Side chains at the interface of a minibinder and an acyltransferase

The starting design is a 77-residue minibinder that rests its first and third helices against an acyltransferase from Hymenobacteraceae. All structures and effects on binding are a prediction model's guesses, presumably sensible but never measured.

Target: MKIIEPATTEQFEQYYRLRYQALREPWGQPEGSERLDDDASAIHAMLMNDAGEAVGVCRLHLNTLQEGQLRLMGIRKDQQGKQLGNKLIRYLEERARALGAERMTLEARDYAVNFYRRNGYEVVEKTYLLFGSIQHYRMAKQL

Starting binder: NRLERAFAEAMAEIAGKKLTRAEYEALATRLIREKGRANGLSDQLRRILIRMAMYAFDRATGRPPPPRRDGRKAGFQ

In silico complex, binder last:
């Protein structure tokens, strides 16, 4: 498996399709809800299998020169439970370190908190319900 | 590093000016593109810095962040 940063139209189509399928479609959200206004200001990573199919997505942006933030981690349903999200986290943490970031933050859905803990993140506060049902927690890690 | 240098140079030229949000955005965008090119930053990295500049302006002026669409604050798994 290989991580790429999408660059072509076709790569971005795979990227956004997976983001939608993993993070929006199961909660009945409309097509287009997977796109954020500030996506142009982020670094996007896509995990590709050997057949050239997207199996994972995540993005990184900087809040400050010292703090990066991960958003919109999604793993293709048939690939979940295989620890593929670890690869995306490590890739984007290294990208953030190369940019000079000293810490990473994220807002985890309640069911993903233990996954991020296994990657060295700690809960710092309870934050927010998404779609009226999904509790989120702010988590952080020193890089 | 090149990112930190470009950002610091752009922010130094803005420092002390009394600007509206729209004026600040226009000036920060121009300066970050100029300093980013001078420091070899890609278009992607320059856009990251512009986002950071607007974040800093909004925090310094007490401006609330823009409303979120459909409650999509973080969306992590």
């Amino acid at each position: 498996m290989k991580i790429i940063e999408p660059a072509t139209t076709e790569q971005f189509e795979q990227y956004y399709r997976l983001r939608y399928q993993a993070l929006r479609e199961p909660w009945g959200q409309p097509e287009g809800s997977e796109r954020l206004d500030d996506d142009a200001s982020a670094i996007h990573a896509m995990l590709m299998n050997d057949a050239g199919e997207a199996v994972g997505v995540c993005r990184l942006h900087l809040n400050t020169l010292q703090e990066g933030q991960l958003r919109l981690m999604g793993i293709r349903k048939d690939q979940q439970g295989k620890q593929l999200g670890n690869k995306l986290i490590r890739y984007l943490e290294e990208r953030a370190r190369a940019l000079g970031a000293e810490r990473m933050t994220l807002e985890a859905r309640d069911y993903a908190v233990n996954f991020y803990r296994r990657n060295g993140y700690e809960v710092v506060e309870k934050t927010y319900l998404l779609f009226g049902s999904i509790q989120h927690y702010r988590m952080a890690k020193q890089l | 590093n090149r990112l930190e240098r470009a950002f610091a140079e752009a922010m130094a030229e803005i420092a002390g000016k009394k600007l509206t949000r729209a004026e600040y955005e226009a000036l920060a965008t121009r300066l970050i593109r100029e300093k980013g090119r001078a420091n070899g930053l890609s278009d992607q990295l320059r856009r990251i810095l512009i986002r950071m500049a607007m974040y800093a302006f909004d925090r310094a002026t007490g401006r609330p962040p823009p409303p979120r669409r459909d409650g999509r604050k973080a969306g992590f798994q």

From binder helix 1, L3, E4 and F7 gather around target L65. Along helix 3, Q44, R47, I48, R51 and M52 meet two stretches of the target, D38 to I43 and H61 to L65. A loop forms the binder's tail. Each variant makes one mutation in the incumbent, the best design so far.

Problem. Binder G71, in the tail, has no lasting target contact. What does G to R at position 71 do?

Solution. Predicted affinity holds steady, and the incumbent stays. The arginine only grazes target R24, probably too lightly to matter.

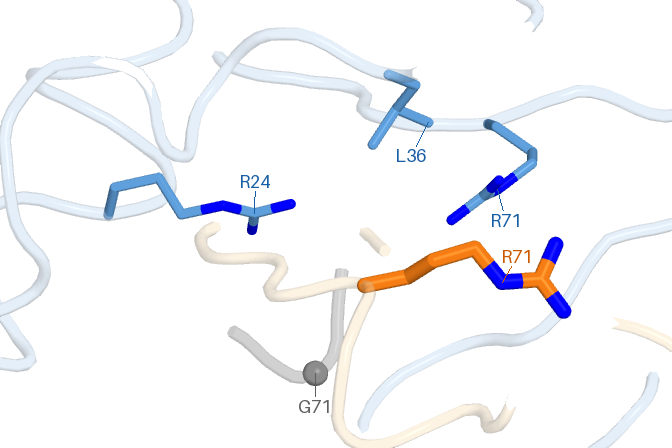
G to R at position 71 near target R24, L36 and R71, with the old residue gray, the new orange and the target's blue. Here and below, any dashes link polar atoms that lie close in one sampled model; the text counts only contacts that most of the models share.

Problem. Binder I48, in helix 3, lies against target I43 and L62. How does I to H at position 48 fare?

Solution. Predicted affinity falls sharply, so isoleucine stays. The binder cannot be placed reliably, suggesting that a polar ring suits these hydrophobic strand residues poorly.

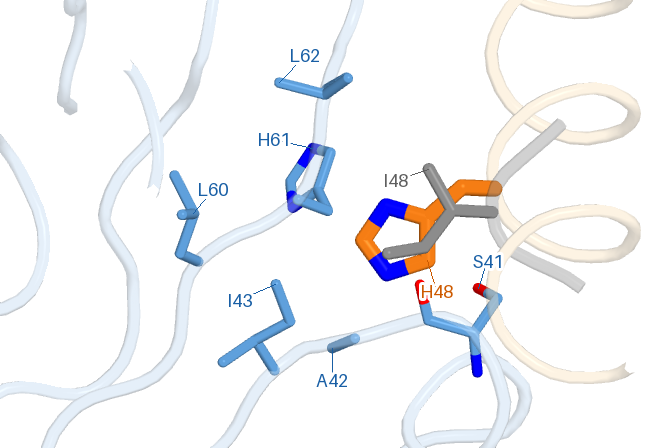
I to H at position 48, with target I43 and L62.

Problem. In helix 3, binder R51 forms a salt bridge with target D38, touches S41 and hydrogen-bonds to H61, close to the target's positive R59. What follows from R to Y at position 51?

Solution. Predicted affinity rises greatly, making this the incumbent. Tyrosine lies against target D38, S41, H61 and L62, keeping the hydrogen bond. The pose shifts, bringing binder Y55 onto target T64 and parting binder L45 from target L99. Relief from repulsion by R59 may outweigh the lost salt bridge.

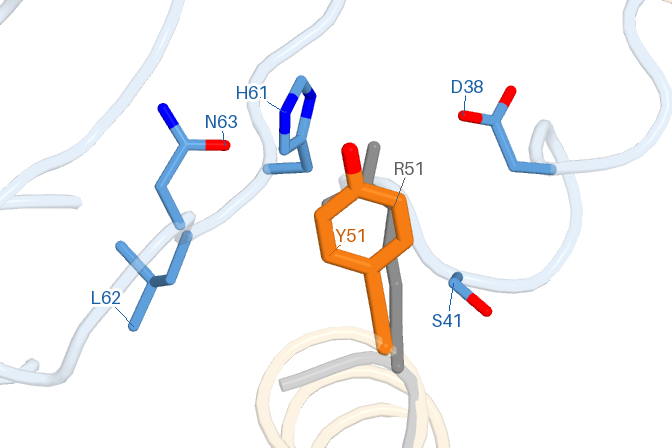
R to Y at position 51, with target D38, S41, H61 and L62.

Problem. Binder R69, in the tail, leans on target R35. Does R to H at position 69 matter?

Solution. Predicted affinity barely moves, and arginine remains. Histidine reaches target L130 while binder F76 leaves it, perhaps an even trade.

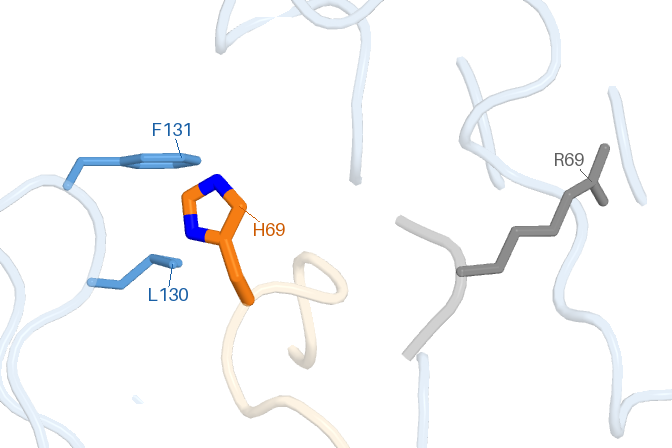
R to H at position 69, beside target L130 and F131.

Problem. Near the tail's end, binder F76 now contacts target Y128 and L130. What about F to W at position 76?

Solution. The incumbent stands, with predicted affinity about level. The larger ring merely brushes target R109, apparently finding no snug site.

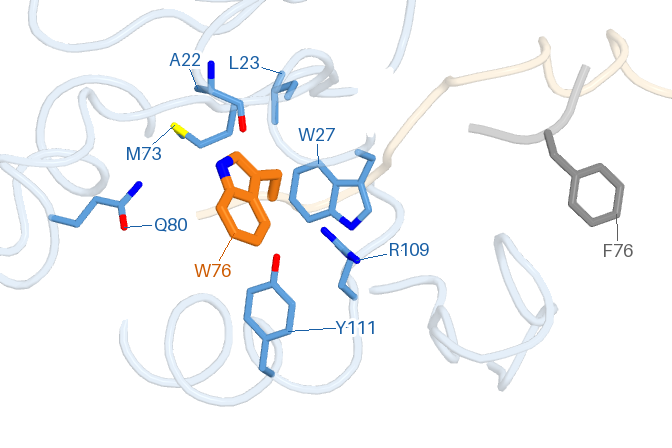
F to W at position 76, near target R109 and Y111.

Problem. Binder M52, in helix 3, covers target L62, T64 and L65. How does M to V at position 52 compare?

Solution. Predicted affinity rises, and V52 joins Y51 in the incumbent. Valine meets the same residues in a shifted pose, so contacts alone do not explain the gain. A compact hydrophobic side chain may lose less freedom on binding than flexible methionine.

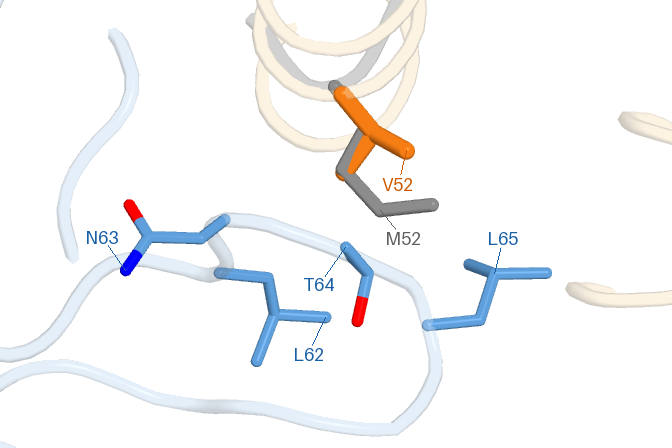
M to V at position 52, with target L62, T64 and L65.

Problem. Binder Y51 touches target D38, S41, H61 and L62, hydrogen-bonding to H61. What comes of Y to S at position 51?

Solution. There is little change in predicted affinity, and tyrosine is retained. Serine scarcely reaches target S41, and binder Y55 leaves target T64. The earlier gain therefore probably owes more to removing arginine than to adding a ring.

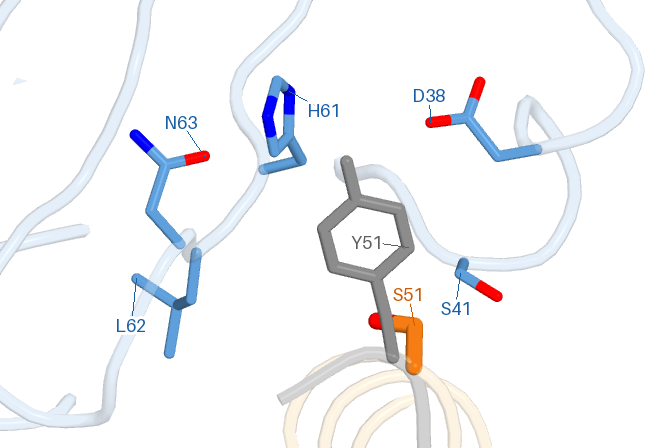
Y to S at position 51, with target S41 and H61.

Problem. In the incumbent's pose, binder F76 rests on target P30 and S33. What does F to D at position 76 do?

Solution. Predicted affinity is much the same, so phenylalanine stays. Aspartate only skims target I75, which suggests that the phenyl ring contributes little.

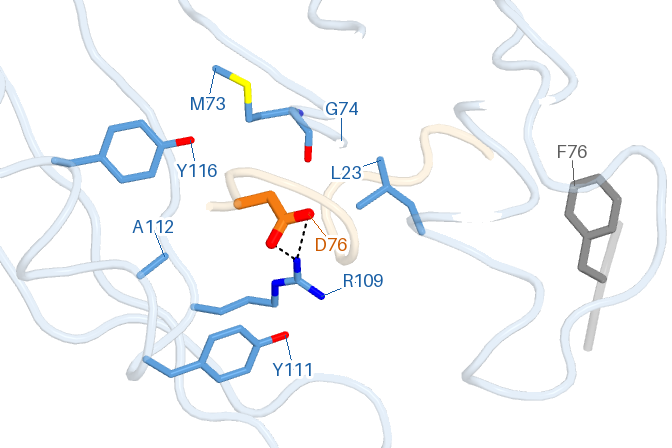
F to D at position 76, near target M73, G74 and Y116.

Problem. Binder I48 still sits on target I43 and L62. With Y51 and V52 present, how does I to H at position 48 fare?

Solution. Again predicted affinity falls steeply, and histidine is rejected. No dependable pose emerges, so the new neighbors apparently cannot make up for this hydrophobic contact.

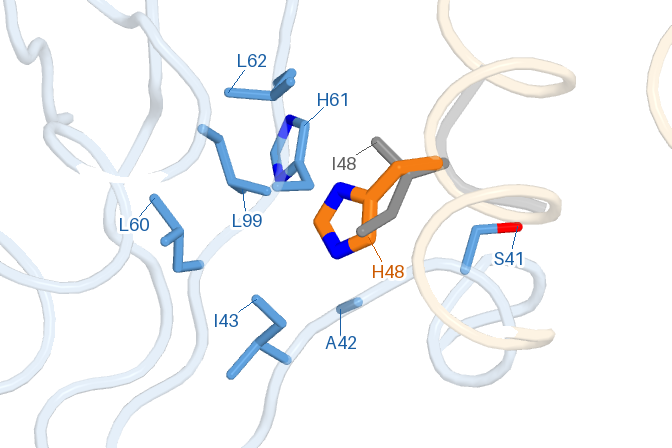
I to H at position 48, with target I43, L62 and L99.

Problem. Binder E4, in helix 1, lies against target L65. What follows from E to L at position 4?

Solution. A large fall in predicted affinity rules the variant out. The pose shifts and leucine hardly meets L65. Losing a charged, water-friendly group may be the cost, though the contacts do not show why.

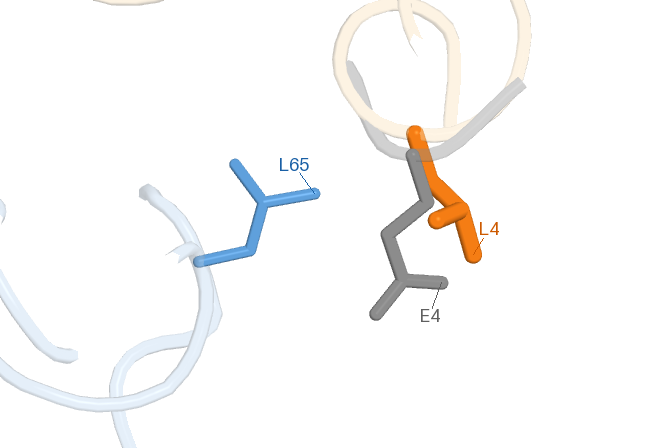
E to L at position 4, beside target L65.

Problem. In helix 3, binder R47 touches target A40 and hydrogen-bonds to its backbone. What about R to M at position 47?

Solution. Predicted affinity falls heavily, and arginine stays. The variant's placement is uncertain. Methionine's side chain cannot donate a hydrogen bond, which probably costs an anchor on this target loop.

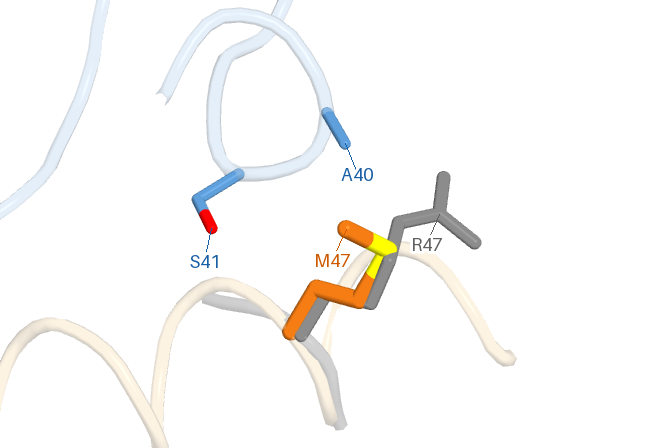
R to M at position 47, with target A40 and S41.

Problem. Binder E4 remains against target L65. How does E to D at position 4 compare?

Solution. Predicted affinity stays level, and glutamate is kept. Aspartate, like leucine, makes only glancing contact with L65, so charge or polarity seems to count for more here than packing.

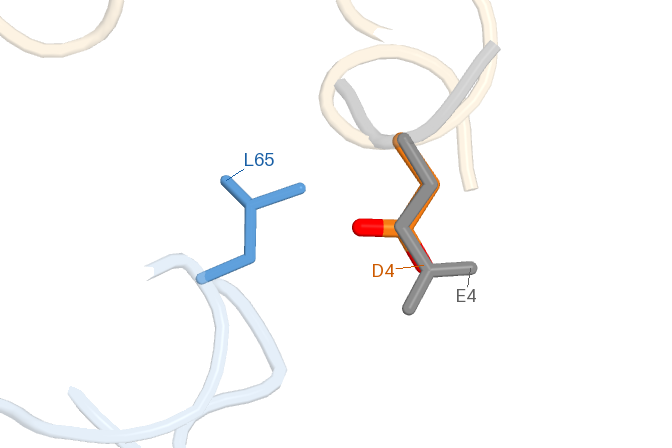
E to D at position 4, beside target L65.

Problem. Binder Q44, in helix 3, now lightly brushes target E5, A42, I43 and R95. What does Q to H at position 44 do?

Solution. Predicted affinity is essentially unchanged, as is the incumbent. Histidine hydrogen-bonds to the backbone of target A42 and rests on I43, while binder F76 finds target M73 and Y116. These added contacts bring no evident benefit.

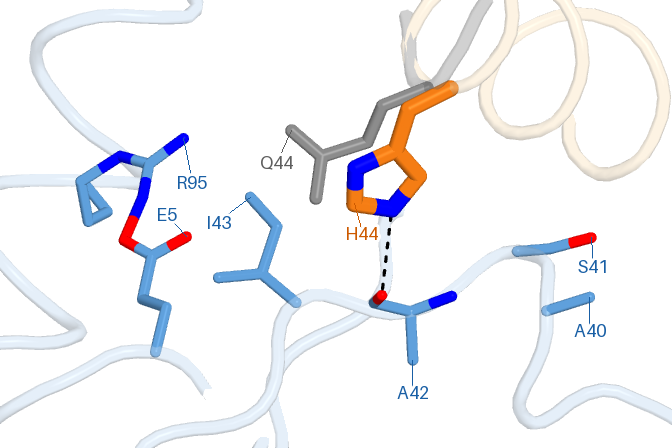
Q to H at position 44, with target A42 and I43.

Problem. Binder I48 spans target I43 and L62. What comes of I to E at position 48?

Solution. Predicted affinity falls far below the incumbent's, and the mutation is dropped. No trustworthy pose results. Burying a charge on this hydrophobic patch is probably costly, consistent with the histidine results.

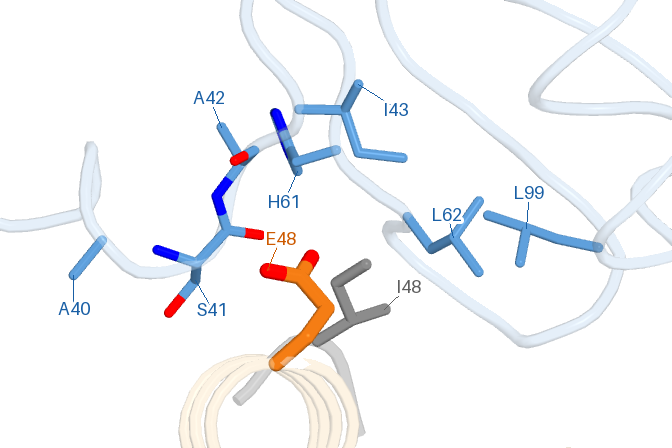
I to E at position 48, with target I43 and L62.

Problem. Binder K73, in the tail, has no regular partner on the target. Does K to I at position 73 matter?

Solution. Predicted affinity hardly differs, so lysine remains. Isoleucine settles on target M73, but holding a flexible tail there may cost as much as the contact gains.

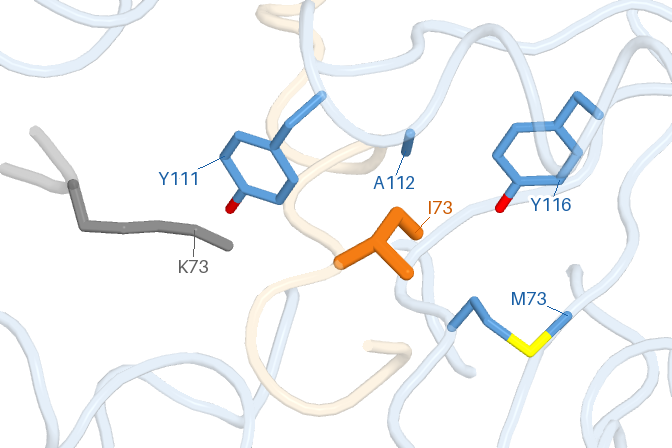
K to I at position 73, near target M73 and Y111.

Problem. Binder L3, in helix 1, nestles against target L65 and L99. How does L to P at position 3 fare?

Solution. The fall in predicted affinity is large, and leucine stays. Proline makes no lasting contact, and binder E4 loses target L65. New contacts in the shifted pose, including a salt bridge from binder D70 to target R71, do not compensate. Proline probably both removes hydrophobic packing and disturbs the helix's start.

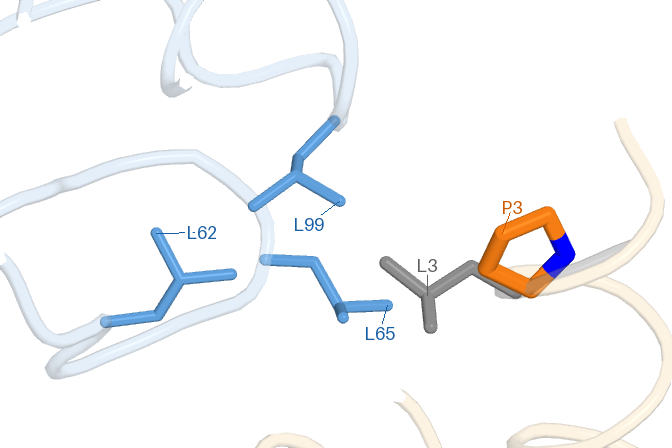
L to P at position 3, with target L65 and L99.

Problem. Binder F76 still lies on target P30 and S33. What follows from F to Y at position 76?

Solution. Predicted affinity rises, and the variant becomes the incumbent. In a shifted pose, tyrosine meets target Y111 and makes a backbone hydrogen bond to target Y116. A ring with a polar tip may suit this site better than tryptophan or aspartate, though the contacts show no specific role for the hydroxyl.

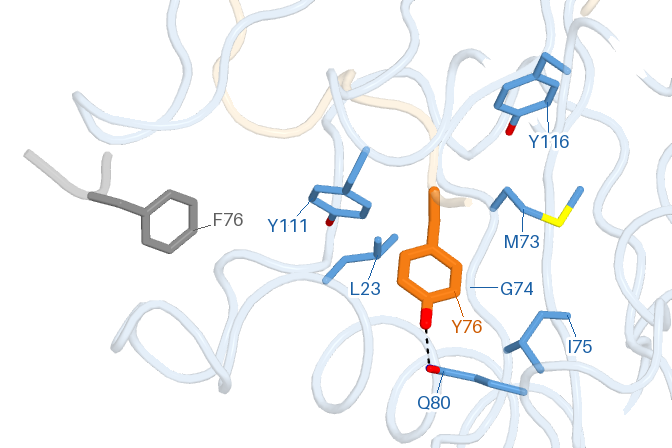
F to Y at position 76, with target Y111 and Y116.

The best design overall carries R to Y at position 51, M to V at position 52 and F to Y at position 76. Its interface is modelled with confidence, and its predicted affinity is far above the start's.

Final binder: NRLERAFAEAMAEIAGKKLTRAEYEALATRLIREKGRANGLSDQLRRILIYVAMYAFDRATGRPPPPRRDGRKAGYQ

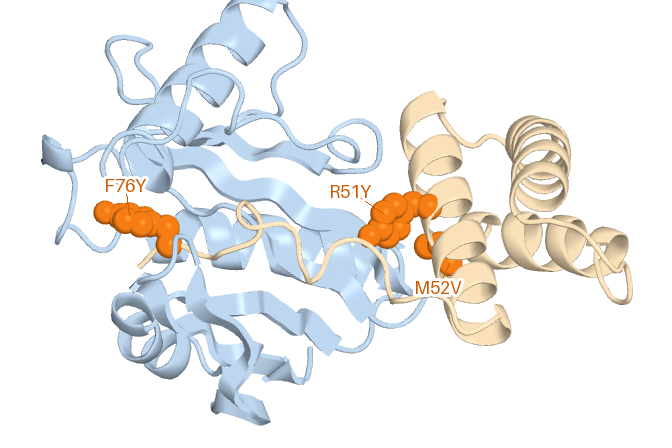
The final complex, with the target pale blue, the binder pale orange and the mutated side chains as orange spheres.

The predictions favor a binder whose helices cover the target's hydrophobic I43, L62, L65 and L99. On the binder, that means leucine at 3, isoleucine at 48 and a compact valine at 52, with F7 and Y55 making contacts whose worth is untested. Around this core, they favor arginine at 47 to reach the backbone of target A40, an acidic residue at 4, and an uncharged tyrosine or serine at 51. The tail tolerates varied side chains, with tyrosine preferred at 76. The choices predicted to weaken binding are polar or charged residues at 48, proline at 3, leucine at 4, methionine at 47, and arginine at 51 beside target R59.